# Recognition of a Dietzia TetR Family Regulator by a Minibinder

The target was a TetR family transcriptional regulator from Dietzia, possibly a single domain of the protein.

Target sequence: MAILGLLVDDLLSEPLTTAGRLDRLFADVAATAAAAPVYFASLTGELERELAVPAVSAARTEQLTSTLVRLLTPGVAAGEVREDLPLRFLAQMVGSTYISVIRYWRESPDYDITLNSARASHFLTGALAPGTG

Starting 94-residue minibinder: SLLDLDEILRRIDRAFDESSLSEDIKRYAREAAEEMKRRYPDEITKQEARRIVYFVYSNVHFSADAEGLELTEEEKQEIHDIARALLAQIREMN

In silico complex, binder last:
């Protein structure tokens, strides 16, 4: 949880687009899983156990959402993020996708986290883009 | 271009050593940095250097929790500020 805040601070310090920030966010998931799989599985497994506790889950969910609102906010001003849906909802979708990629990797030996992290970034970039359709 | 792994690790160690953080926290950071030395080549990309900082940051929190050391809000903020400063240094390296 704390690591996501640091990562978002770092991404916001660079002249990136929303798509660039998402690409980096998800690429770092894949790289961390590859470099330190036992550590990353343990860290994320502890997070999942905490999210199963209702009193903890509400606070953790709010932290995650607030951090990802920060990530997306410059893109709203830049016209990169759709404005027909609440920003908090979009942040929740990014967060849910982030957690899902990690969970699937942890649970499935054959899960290609590099490929699916890239897919997740691409999917979200498309879903977040302002559009005519 | 490529950065020197040992230089990155020295900067991490110095940043924690010069802090007011406890010796336990400094030890967690040092142990995490030593683990990274085993996993990376002597020359690394800027992005790899950032990932090393992320790992040390996360491992300090993970190790404190595993050993029952409850970090104060001030300690959490200082660890965060150290990591941000290291990332800023890496951003400016060539």
């Amino acid at each position: 949880m704390a690591i996501l805040g640091l990562l978002v601070d770092d991404l916001l310090s660079e002249p990136l687009t929303t798509a660039g920030r998402l690409d980096r966010l998800f690429a770092d998931v894949a790289a961390t899983a590859a470099a330190a799989p036992v550590y990353f599985a343990s860290l994320t497994g502890e997070l999942e156990r905490e999210l199963a506790v209702p009193a903890v889950s509400a606070a953790r969910t709010e932290q995650l959402t607030s951090t990802l609102v920060r990530l997306l906010t410059p893109g709203v001003a830049a016209g990169e993020v759709r404005e027909d849906l609440p920003l908090r909802f979009l942040a929740q979708m990014v967060g849910s996708t982030y957690i899902s990629v990690i969970r699937y990797w942890r649970e499935s030996p054959d899960y290609d986290i590099t490929l699916n992290s890239a897919r997740a970034s691409h999917f979200l970039t498309g879903a977040l883009a302002p559009g005519t359709g | 271009s490529l950065l020197d792994l040992d230089e990155i690790l020295r900067r991490i160690d110095r940043a924690f050593d010069e802090s007011s953080l406890s010796e336990d926290i400094k030890r967690y950071a040092r142990e995490a940095a030593e683990e990274m030395k085993r996993r990376y080549p002597d020359e690394i990309t800027k992005q790899e250097a950032r990932r090393i900082v992320y790992f040390v940051y996360s491992n300090v929190h993970f190790s404190a929790d595993a050993e029952g050391l409850e970090l104060t809000e001030e300690e959490k903020q200082e660890i965060h500020d150290i990591a941000r400063a290291l990332l800023a240094q890496i951003r400016e390296m060539n």

The site was largely helical. It combined nonpolar target residues, including Ile3, Leu6, Leu7 and Leu43, with the aromatic Tyr39, the acidic Asp9, Asp10, Glu14 and Asp28, and the basic Arg24. The binder faced it mainly with helices 3 and 4.

All structures and effects described here were computed rather than measured. Each variant was made from, and compared with, the best design so far, called the parent sequence.

## 1. Arg51Lys

Binder Arg51, in helix 3, lay against target Ala31. The Arg51Lys mutation severely compromised predicted affinity and was discarded. No reliable complex emerged. Since lysine retains the charge, arginine's reach or flat guanidinium group may have mattered.

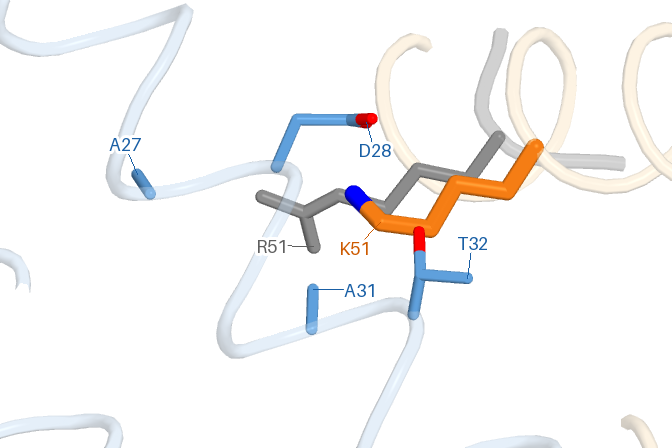
Arg51Lys beside target Ala27, Asp28, Ala31 and Thr32, with the old side chain gray, the new one orange and target residues blue. In every panel, a dashed line is a polar contact in that particular model; a bond that most other predictions lack is treated as absent in the text.

## 2. Phe62Tyr

Binder Phe62, in helix 3, rested on target Tyr39, Ser42 and Leu43. The Phe62Tyr variant's predicted binding paralleled that of the parent sequence, which was retained. Tyrosine kept the Tyr39 contact and hydrogen-bonded to Ser42, but left Leu43, while binder Ser58 lost its hold on Tyr39. Gains and losses perhaps cancelled.

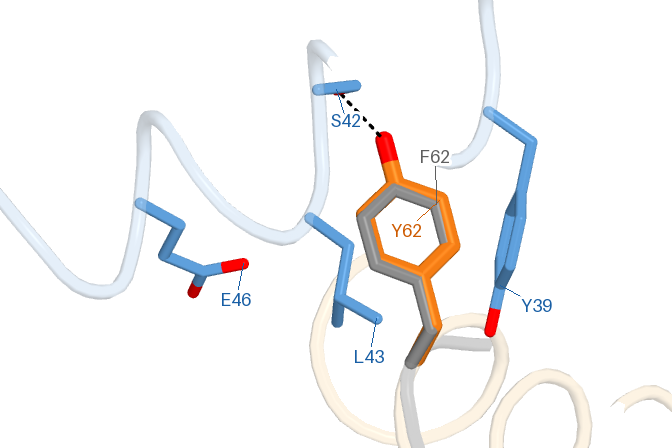
Phe62Tyr with target Tyr39, Ser42, Leu43 and Glu46.

## 3. Arg39Lys/Arg50Tyr

Binder Arg39, in helix 2, touched target Ala35 and Ala36 and hydrogen-bonded to the Ala35 backbone. Arg50, in helix 3, formed salt bridges with target Asp10 and Glu14. The Arg39Lys/Arg50Tyr variant was predicted to bind far less strongly than the parent sequence and was dropped. Its placement was uncertain. Removing the salt bridges was a plausible cause, although neither mutation was isolated.

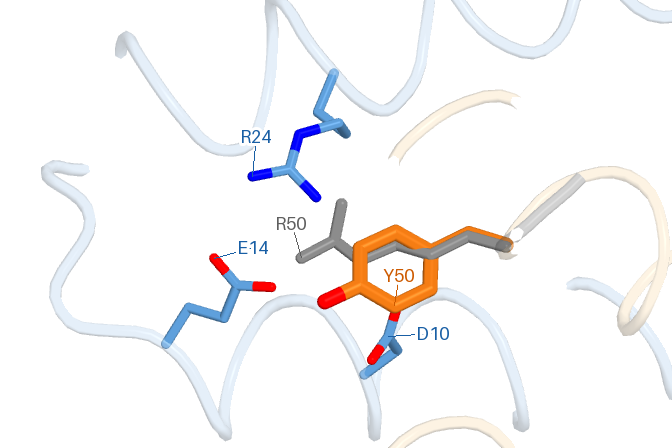
Arg50Tyr, with the variant laid onto the earlier design's pose, near target Asp10, Glu14 and Arg24.

## 4. Ala83Ser

Binder Ala83, in helix 4, contacted target Leu6. With Ala83Ser in place, the modelled target was engaged better, and this variant became the parent sequence. Serine touched the same leucine without a new hydrogen bond to the target, so the contacts left the gain unexplained.

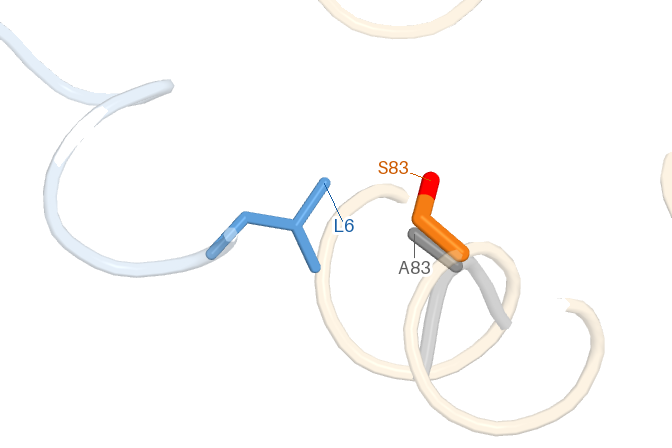
Ala83Ser beside target Leu6.

## 5. Arg50Ile

Binder Arg50 bridged target Asp10 and Glu14 while lying against the like-charged Arg24. When the binder was modified through Arg50Ile, its predicted affinity fell steeply, and arginine was kept. The variant had no dependable binding mode. Pairing with the two carboxylates, impossible for isoleucine, apparently outweighed any repulsion from Arg24.

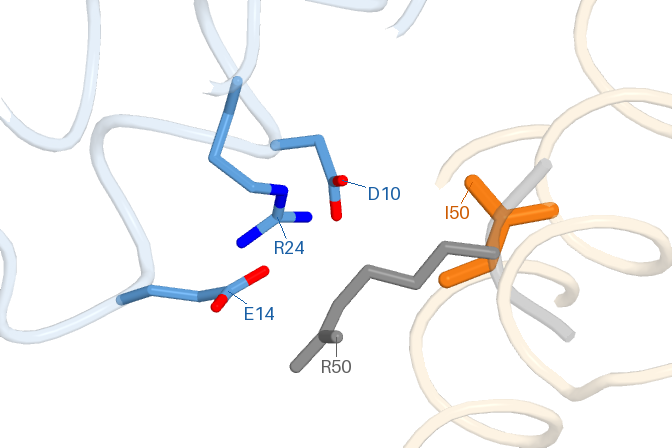
Arg50Ile near target Asp10, Glu14 and Arg24.

## 6. Leu87Ala

Binder Leu87, in helix 4, sat against target Leu6 and Asp10. Introduced into this binder, Leu87Ala was a major setback for predicted binding and was rejected. The complex could not be modelled with confidence. Alanine was probably too short to preserve the close hydrophobic fit against Leu6.

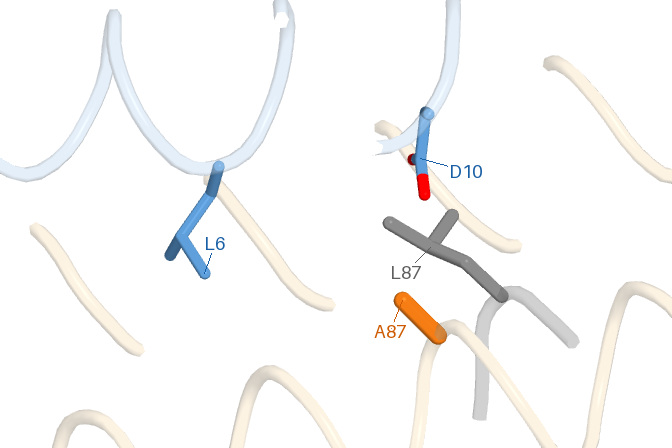
Leu87Ala near target Leu6 and Asp10.

## 7. Arg84Met

Binder Arg84, in helix 4, only grazed target Leu6 and Asp9. The Arg84Met mutation boosted predicted affinity and entered the parent sequence. Methionine settled against Leu6, Asp9 and Asp10, and binder Ser58 gained contact with target Ile3, although Arg50 lost its bridge to Asp10. A flexible, nonpolar chain evidently covered this surface better, despite the neighbouring acids.

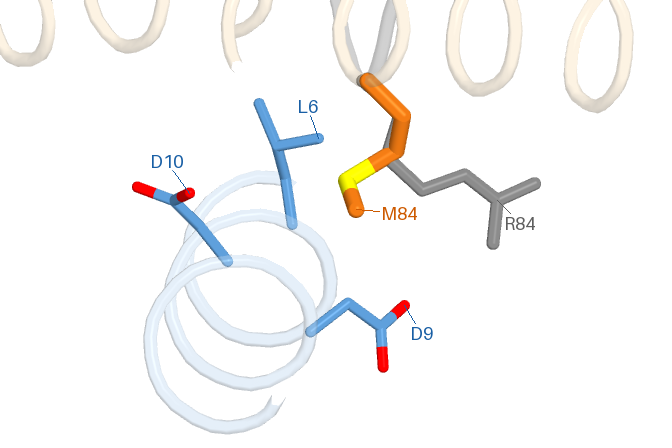
Arg84Met with target Leu6, Asp9 and Asp10.

## 8. Ser58Leu

Binder Ser58, in helix 3, touched target Ile3 and hydrogen-bonded to Tyr39. The Ser58Leu variant underperformed the parent sequence in predicted binding and was set aside. Leucine contacted both Ile3 and Leu43, but the hydrogen bond disappeared. The extra nonpolar contact seemingly failed to repay that loss.

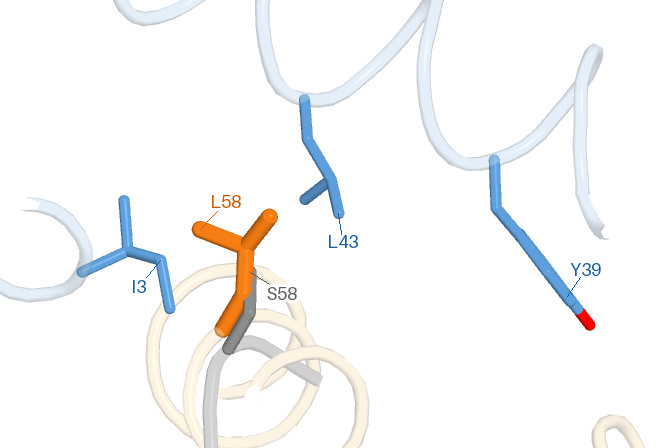
Ser58Leu among target Ile3, Tyr39 and Leu43.

## 9. Arg39Lys/His80Tyr

Binder Arg39 hydrogen-bonded to the target's Ala35 backbone and touched Ala36, while His80, in helix 4, hydrogen-bonded to target Asp9. The Arg39Lys/His80Tyr variant was predicted to bind more strongly and became the parent sequence.

Tyr80 preserved the hydrogen bond and laid its ring against Leu6 and Asp9. Lys39 merely brushed Ala35, and binder Arg51 lost a salt bridge it had acquired with target Asp28. The added packing offered a possible explanation, but neither mutation could be credited alone. Tolerance of Lys39 here also pointed to Arg50Tyr as the likelier liability in variant 3.

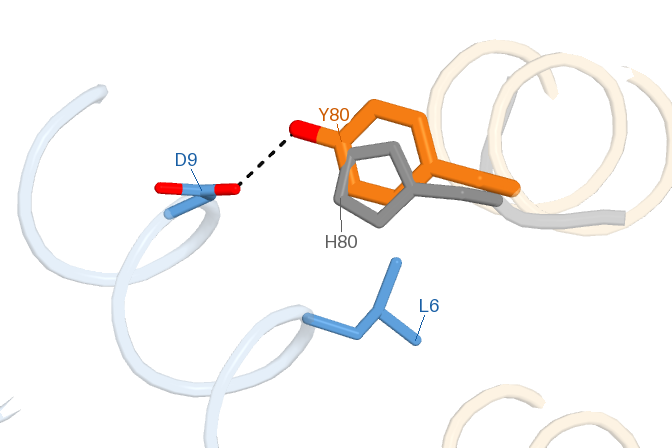
His80Tyr beside target Leu6 and Asp9.

## 10. Phe62Leu/Ser83Phe

Binder Phe62 covered target Tyr39, Ser42 and Leu43, and Ser83 met target Leu6. With Phe62Leu/Ser83Phe in place, the modelled target was engaged far worse, and the pair was discarded. Leu62 held Tyr39 and Leu43 but lost Ser42, Phe83 still touched Leu6, and the Arg51 bridge to Asp28 returned. Either the missing ring at 62 or crowding at 83 could have been responsible.

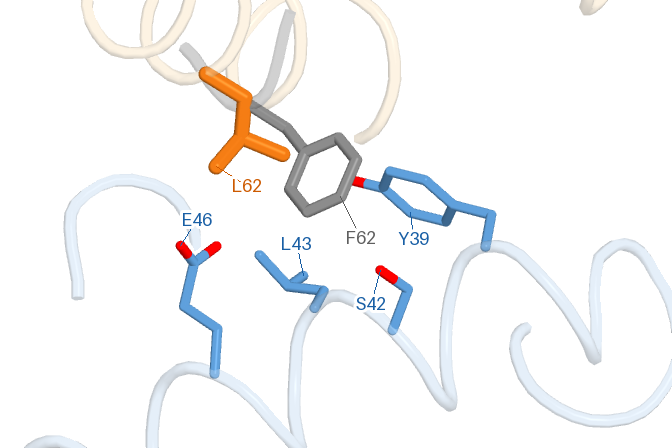
Phe62Leu with target Tyr39, Ser42, Leu43 and Glu46.

## 11. Ser58Thr

Binder Ser58 still contacted target Ile3 and hydrogen-bonded to Tyr39. On modification through Ser58Thr, the binder's predicted affinity fell, so serine stayed. Threonine touched Ile3 but made no bond to Tyr39 despite its hydroxyl. Its added methyl group may have disturbed the required geometry.

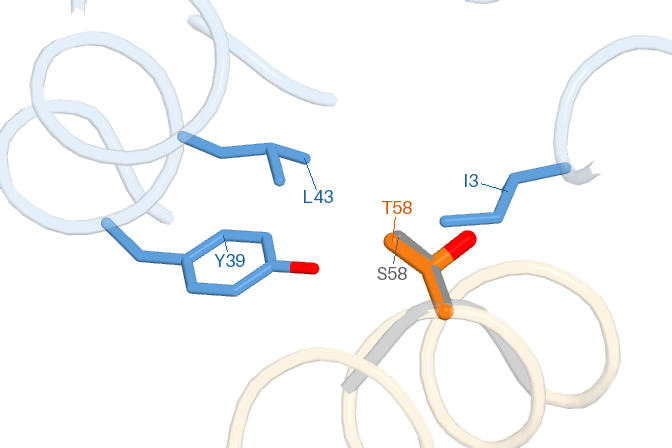
Ser58Thr near target Ile3, Tyr39 and Leu43.

## 12. Tyr54Arg

Binder Tyr54, in helix 3, lay against target Leu7 and Asp10 and hydrogen-bonded to the latter. Tyr54Arg proved a large setback for computed binding and was not adopted. Arginine nevertheless contacted Leu6 and Leu7 and formed salt bridges with Asp10 and Asp28. These perhaps could not offset losing a rigid ring and placing a charge among leucines.

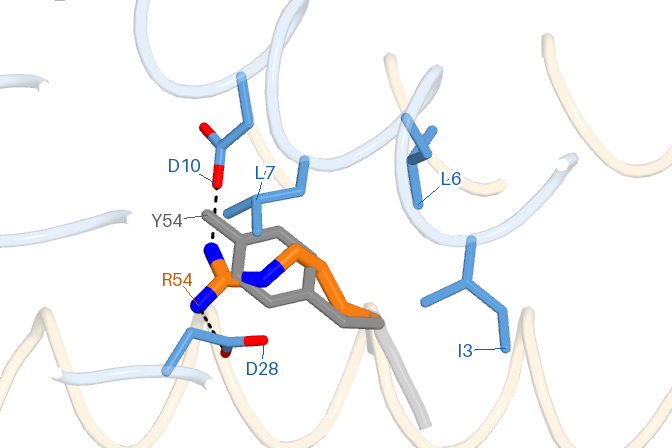
Tyr54Arg among target Ile3, Leu6, Leu7, Asp10 and Asp28.

## 13. Glu73Asp

Binder Glu73, in helix 4, had no persistent contact with the target. The Glu73Asp mutation spared predicted affinity, and the parent sequence stood. Aspartate likewise stayed clear of the target, consistent with a conservative change outside the interface.

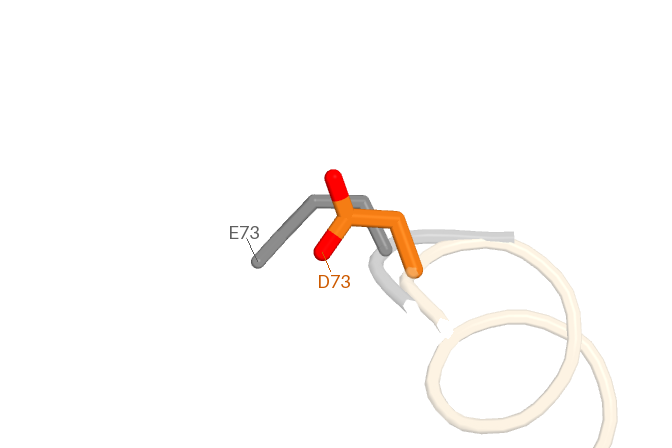
Glu73Asp, with no target residue close enough to be drawn.

## 14. Lys39Tyr/Arg50His

Binder Lys39 skimmed target Ala35, and Arg50 again bridged both Asp10 and Glu14. The Lys39Tyr/Arg50His variant underperformed the parent sequence in predicted binding and was dropped.

Binder Tyr39 contacted Ala35 and Ala36, whereas His50 offered only a hydrogen bond to Asp10. Target Tyr39 lost its interactions with binder Ser58 and Phe62 but gained a hydrogen bond from Asn59, among other shifts. The missing Arg50 salt bridges fitted the earlier losses at that position, though the cause was not isolated.

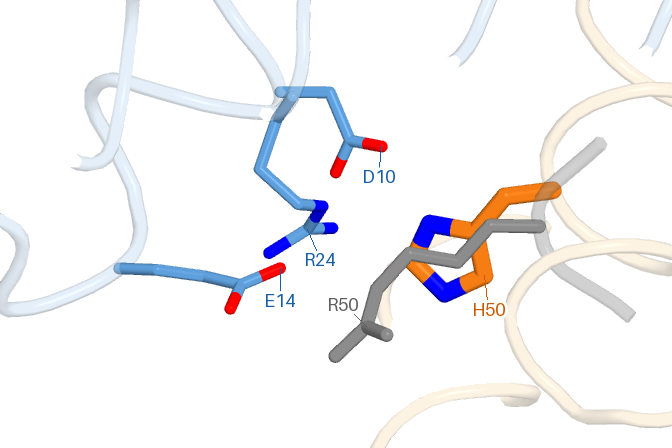
Arg50His near target Asp10, Glu14 and Arg24.

## 15. Gln47His

Binder Gln47, in helix 3, rested against target Arg24 and hydrogen-bonded to it. The Gln47His variant was expected to bind less strongly than the parent sequence, which was kept. Histidine preserved the contact without the hydrogen bond, suggesting that the flexible amide presented a better acceptor to the arginine.

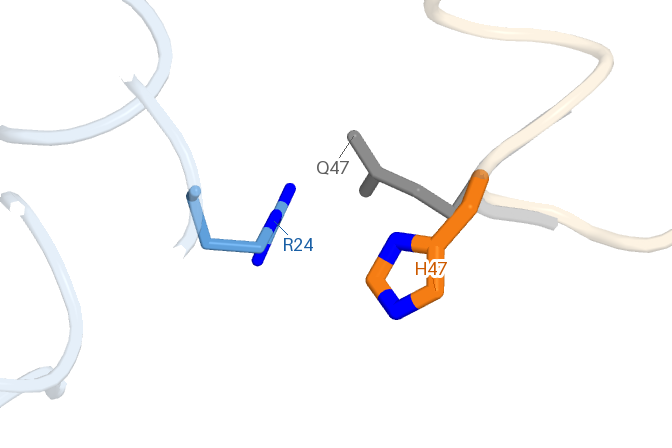
Gln47His beside target Arg24.

## 16. Tyr40Asn

Binder Tyr40, in a loop, made only glancing contact with target Ala35. With Tyr40Asn in place, the modelled target was engaged about as well as before, and the parent sequence was unchanged. Asparagine made no lasting contact, implying that the original one contributed little.

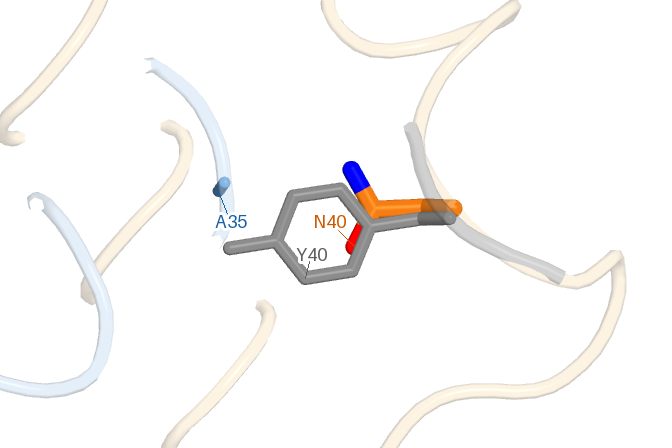
Tyr40Asn near target Ala35.

## 17. Ser58Glu

Binder Ser58 lay against target Ile3, hydrogen-bonded to Tyr39. When the binder was modified through Ser58Glu, its predicted affinity fell, and the mutation was rejected. Glutamate touched Ile3, and Arg51 regained its bridge to Asp28, but the Tyr39 bond vanished. Leucine and threonine had lost it too, suggesting that serine's small size permitted the interaction.

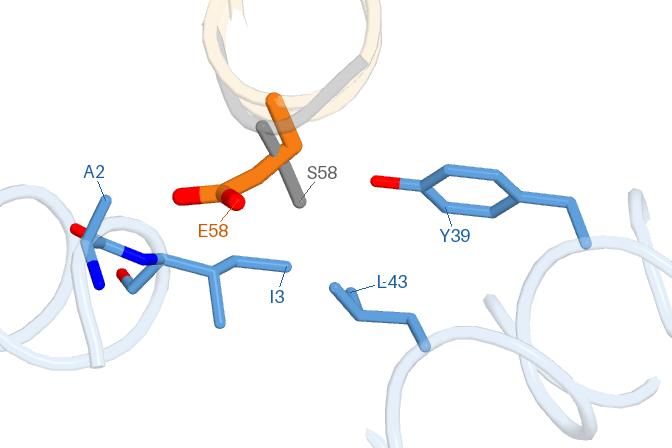
Ser58Glu among target Ala2, Ile3, Tyr39 and Leu43.

## 18. Tyr40Trp

The binder's loop residue Tyr40 lay just within reach of target Ala35. Introduced here, Tyr40Trp was a setback for predicted binding and was not retained. Like asparagine, tryptophan made no sustained contact with the target, so the contacts did not explain why it fared worse.

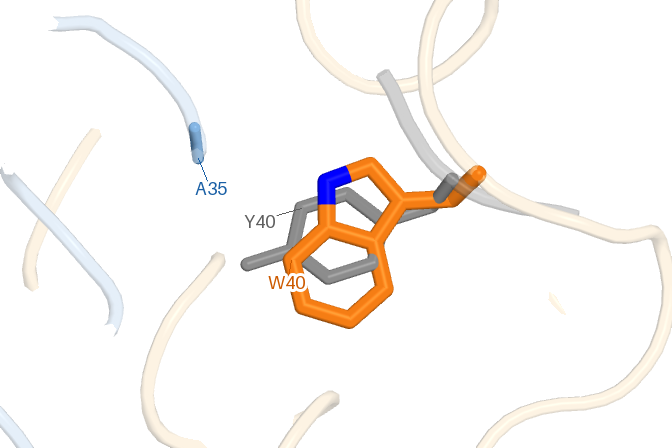
Tyr40Trp near target Ala35.

## 19. Leu87Tyr

Binder Leu87 remained seated against target Leu6 and Asp10. The Leu87Tyr mutation sharply compromised predicted affinity and was discarded. No trustworthy arrangement of the complex resulted. With both alanine and tyrosine strongly disfavored, this position appeared to need a side chain close to leucine in size and shape.

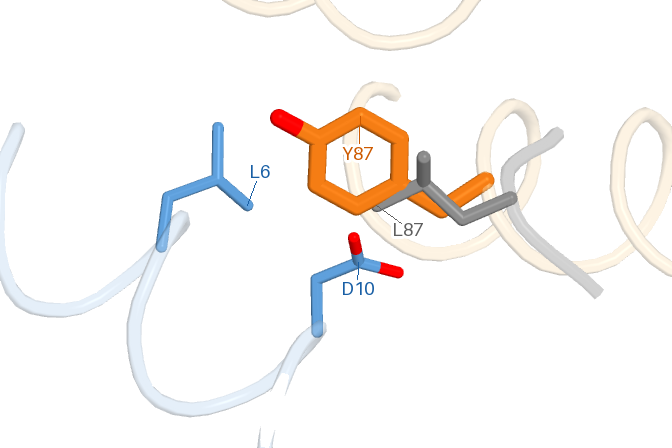
Leu87Tyr near target Leu6 and Asp10.

## What the target wanted from a binder

The best design was variant 9, which carried Arg39Lys/His80Tyr/Ala83Ser/Arg84Met. Its interface was modelled with confidence, and its predicted binding far exceeded that of the starting design.

Final sequence: SLLDLDEILRRIDRAFDESSLSEDIKRYAREAAEEMKRKYPDEITKQEARRIVYFVYSNVHFSADAEGLELTEEEKQEIYDISMALLAQIREMN

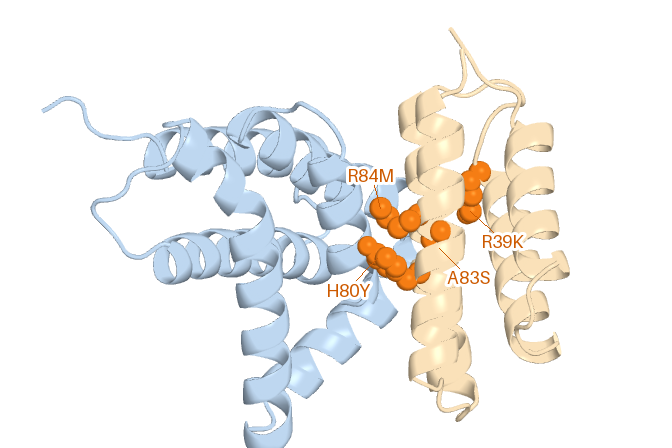
The final complex, with the target pale blue, the binder pale orange and side chains that differ from the start as orange spheres.

The predictions favored close coverage of target Leu6 by binder helix 4, with leucine at 87, methionine at 84 and serine at 83. Tyrosine at 80, adopted together with Lys39, combined that packing with a hydrogen bond to target Asp9.

On helix 3, they favored arginine at 50 for target Asp10 and Glu14, arginine over lysine at 51, and glutamine at 47 to bond with target Arg24. Position 54 suited tyrosine, which both touched Leu7 and bonded to Asp10. Near target Tyr39, the preference was for a small, hydrogen-bonding serine at 58 and phenylalanine or tyrosine at 62. Binder Phe55, Tyr57 and Arg91 also lined the interface but were never varied.

The predictions argued against resizing Leu87, enlarging Ser58, removing the charge at 50, placing tryptophan at 40 or combining Leu62 with Phe83. They also disfavored trading the ring at 54 for arginine, even when that added salt bridges to the target.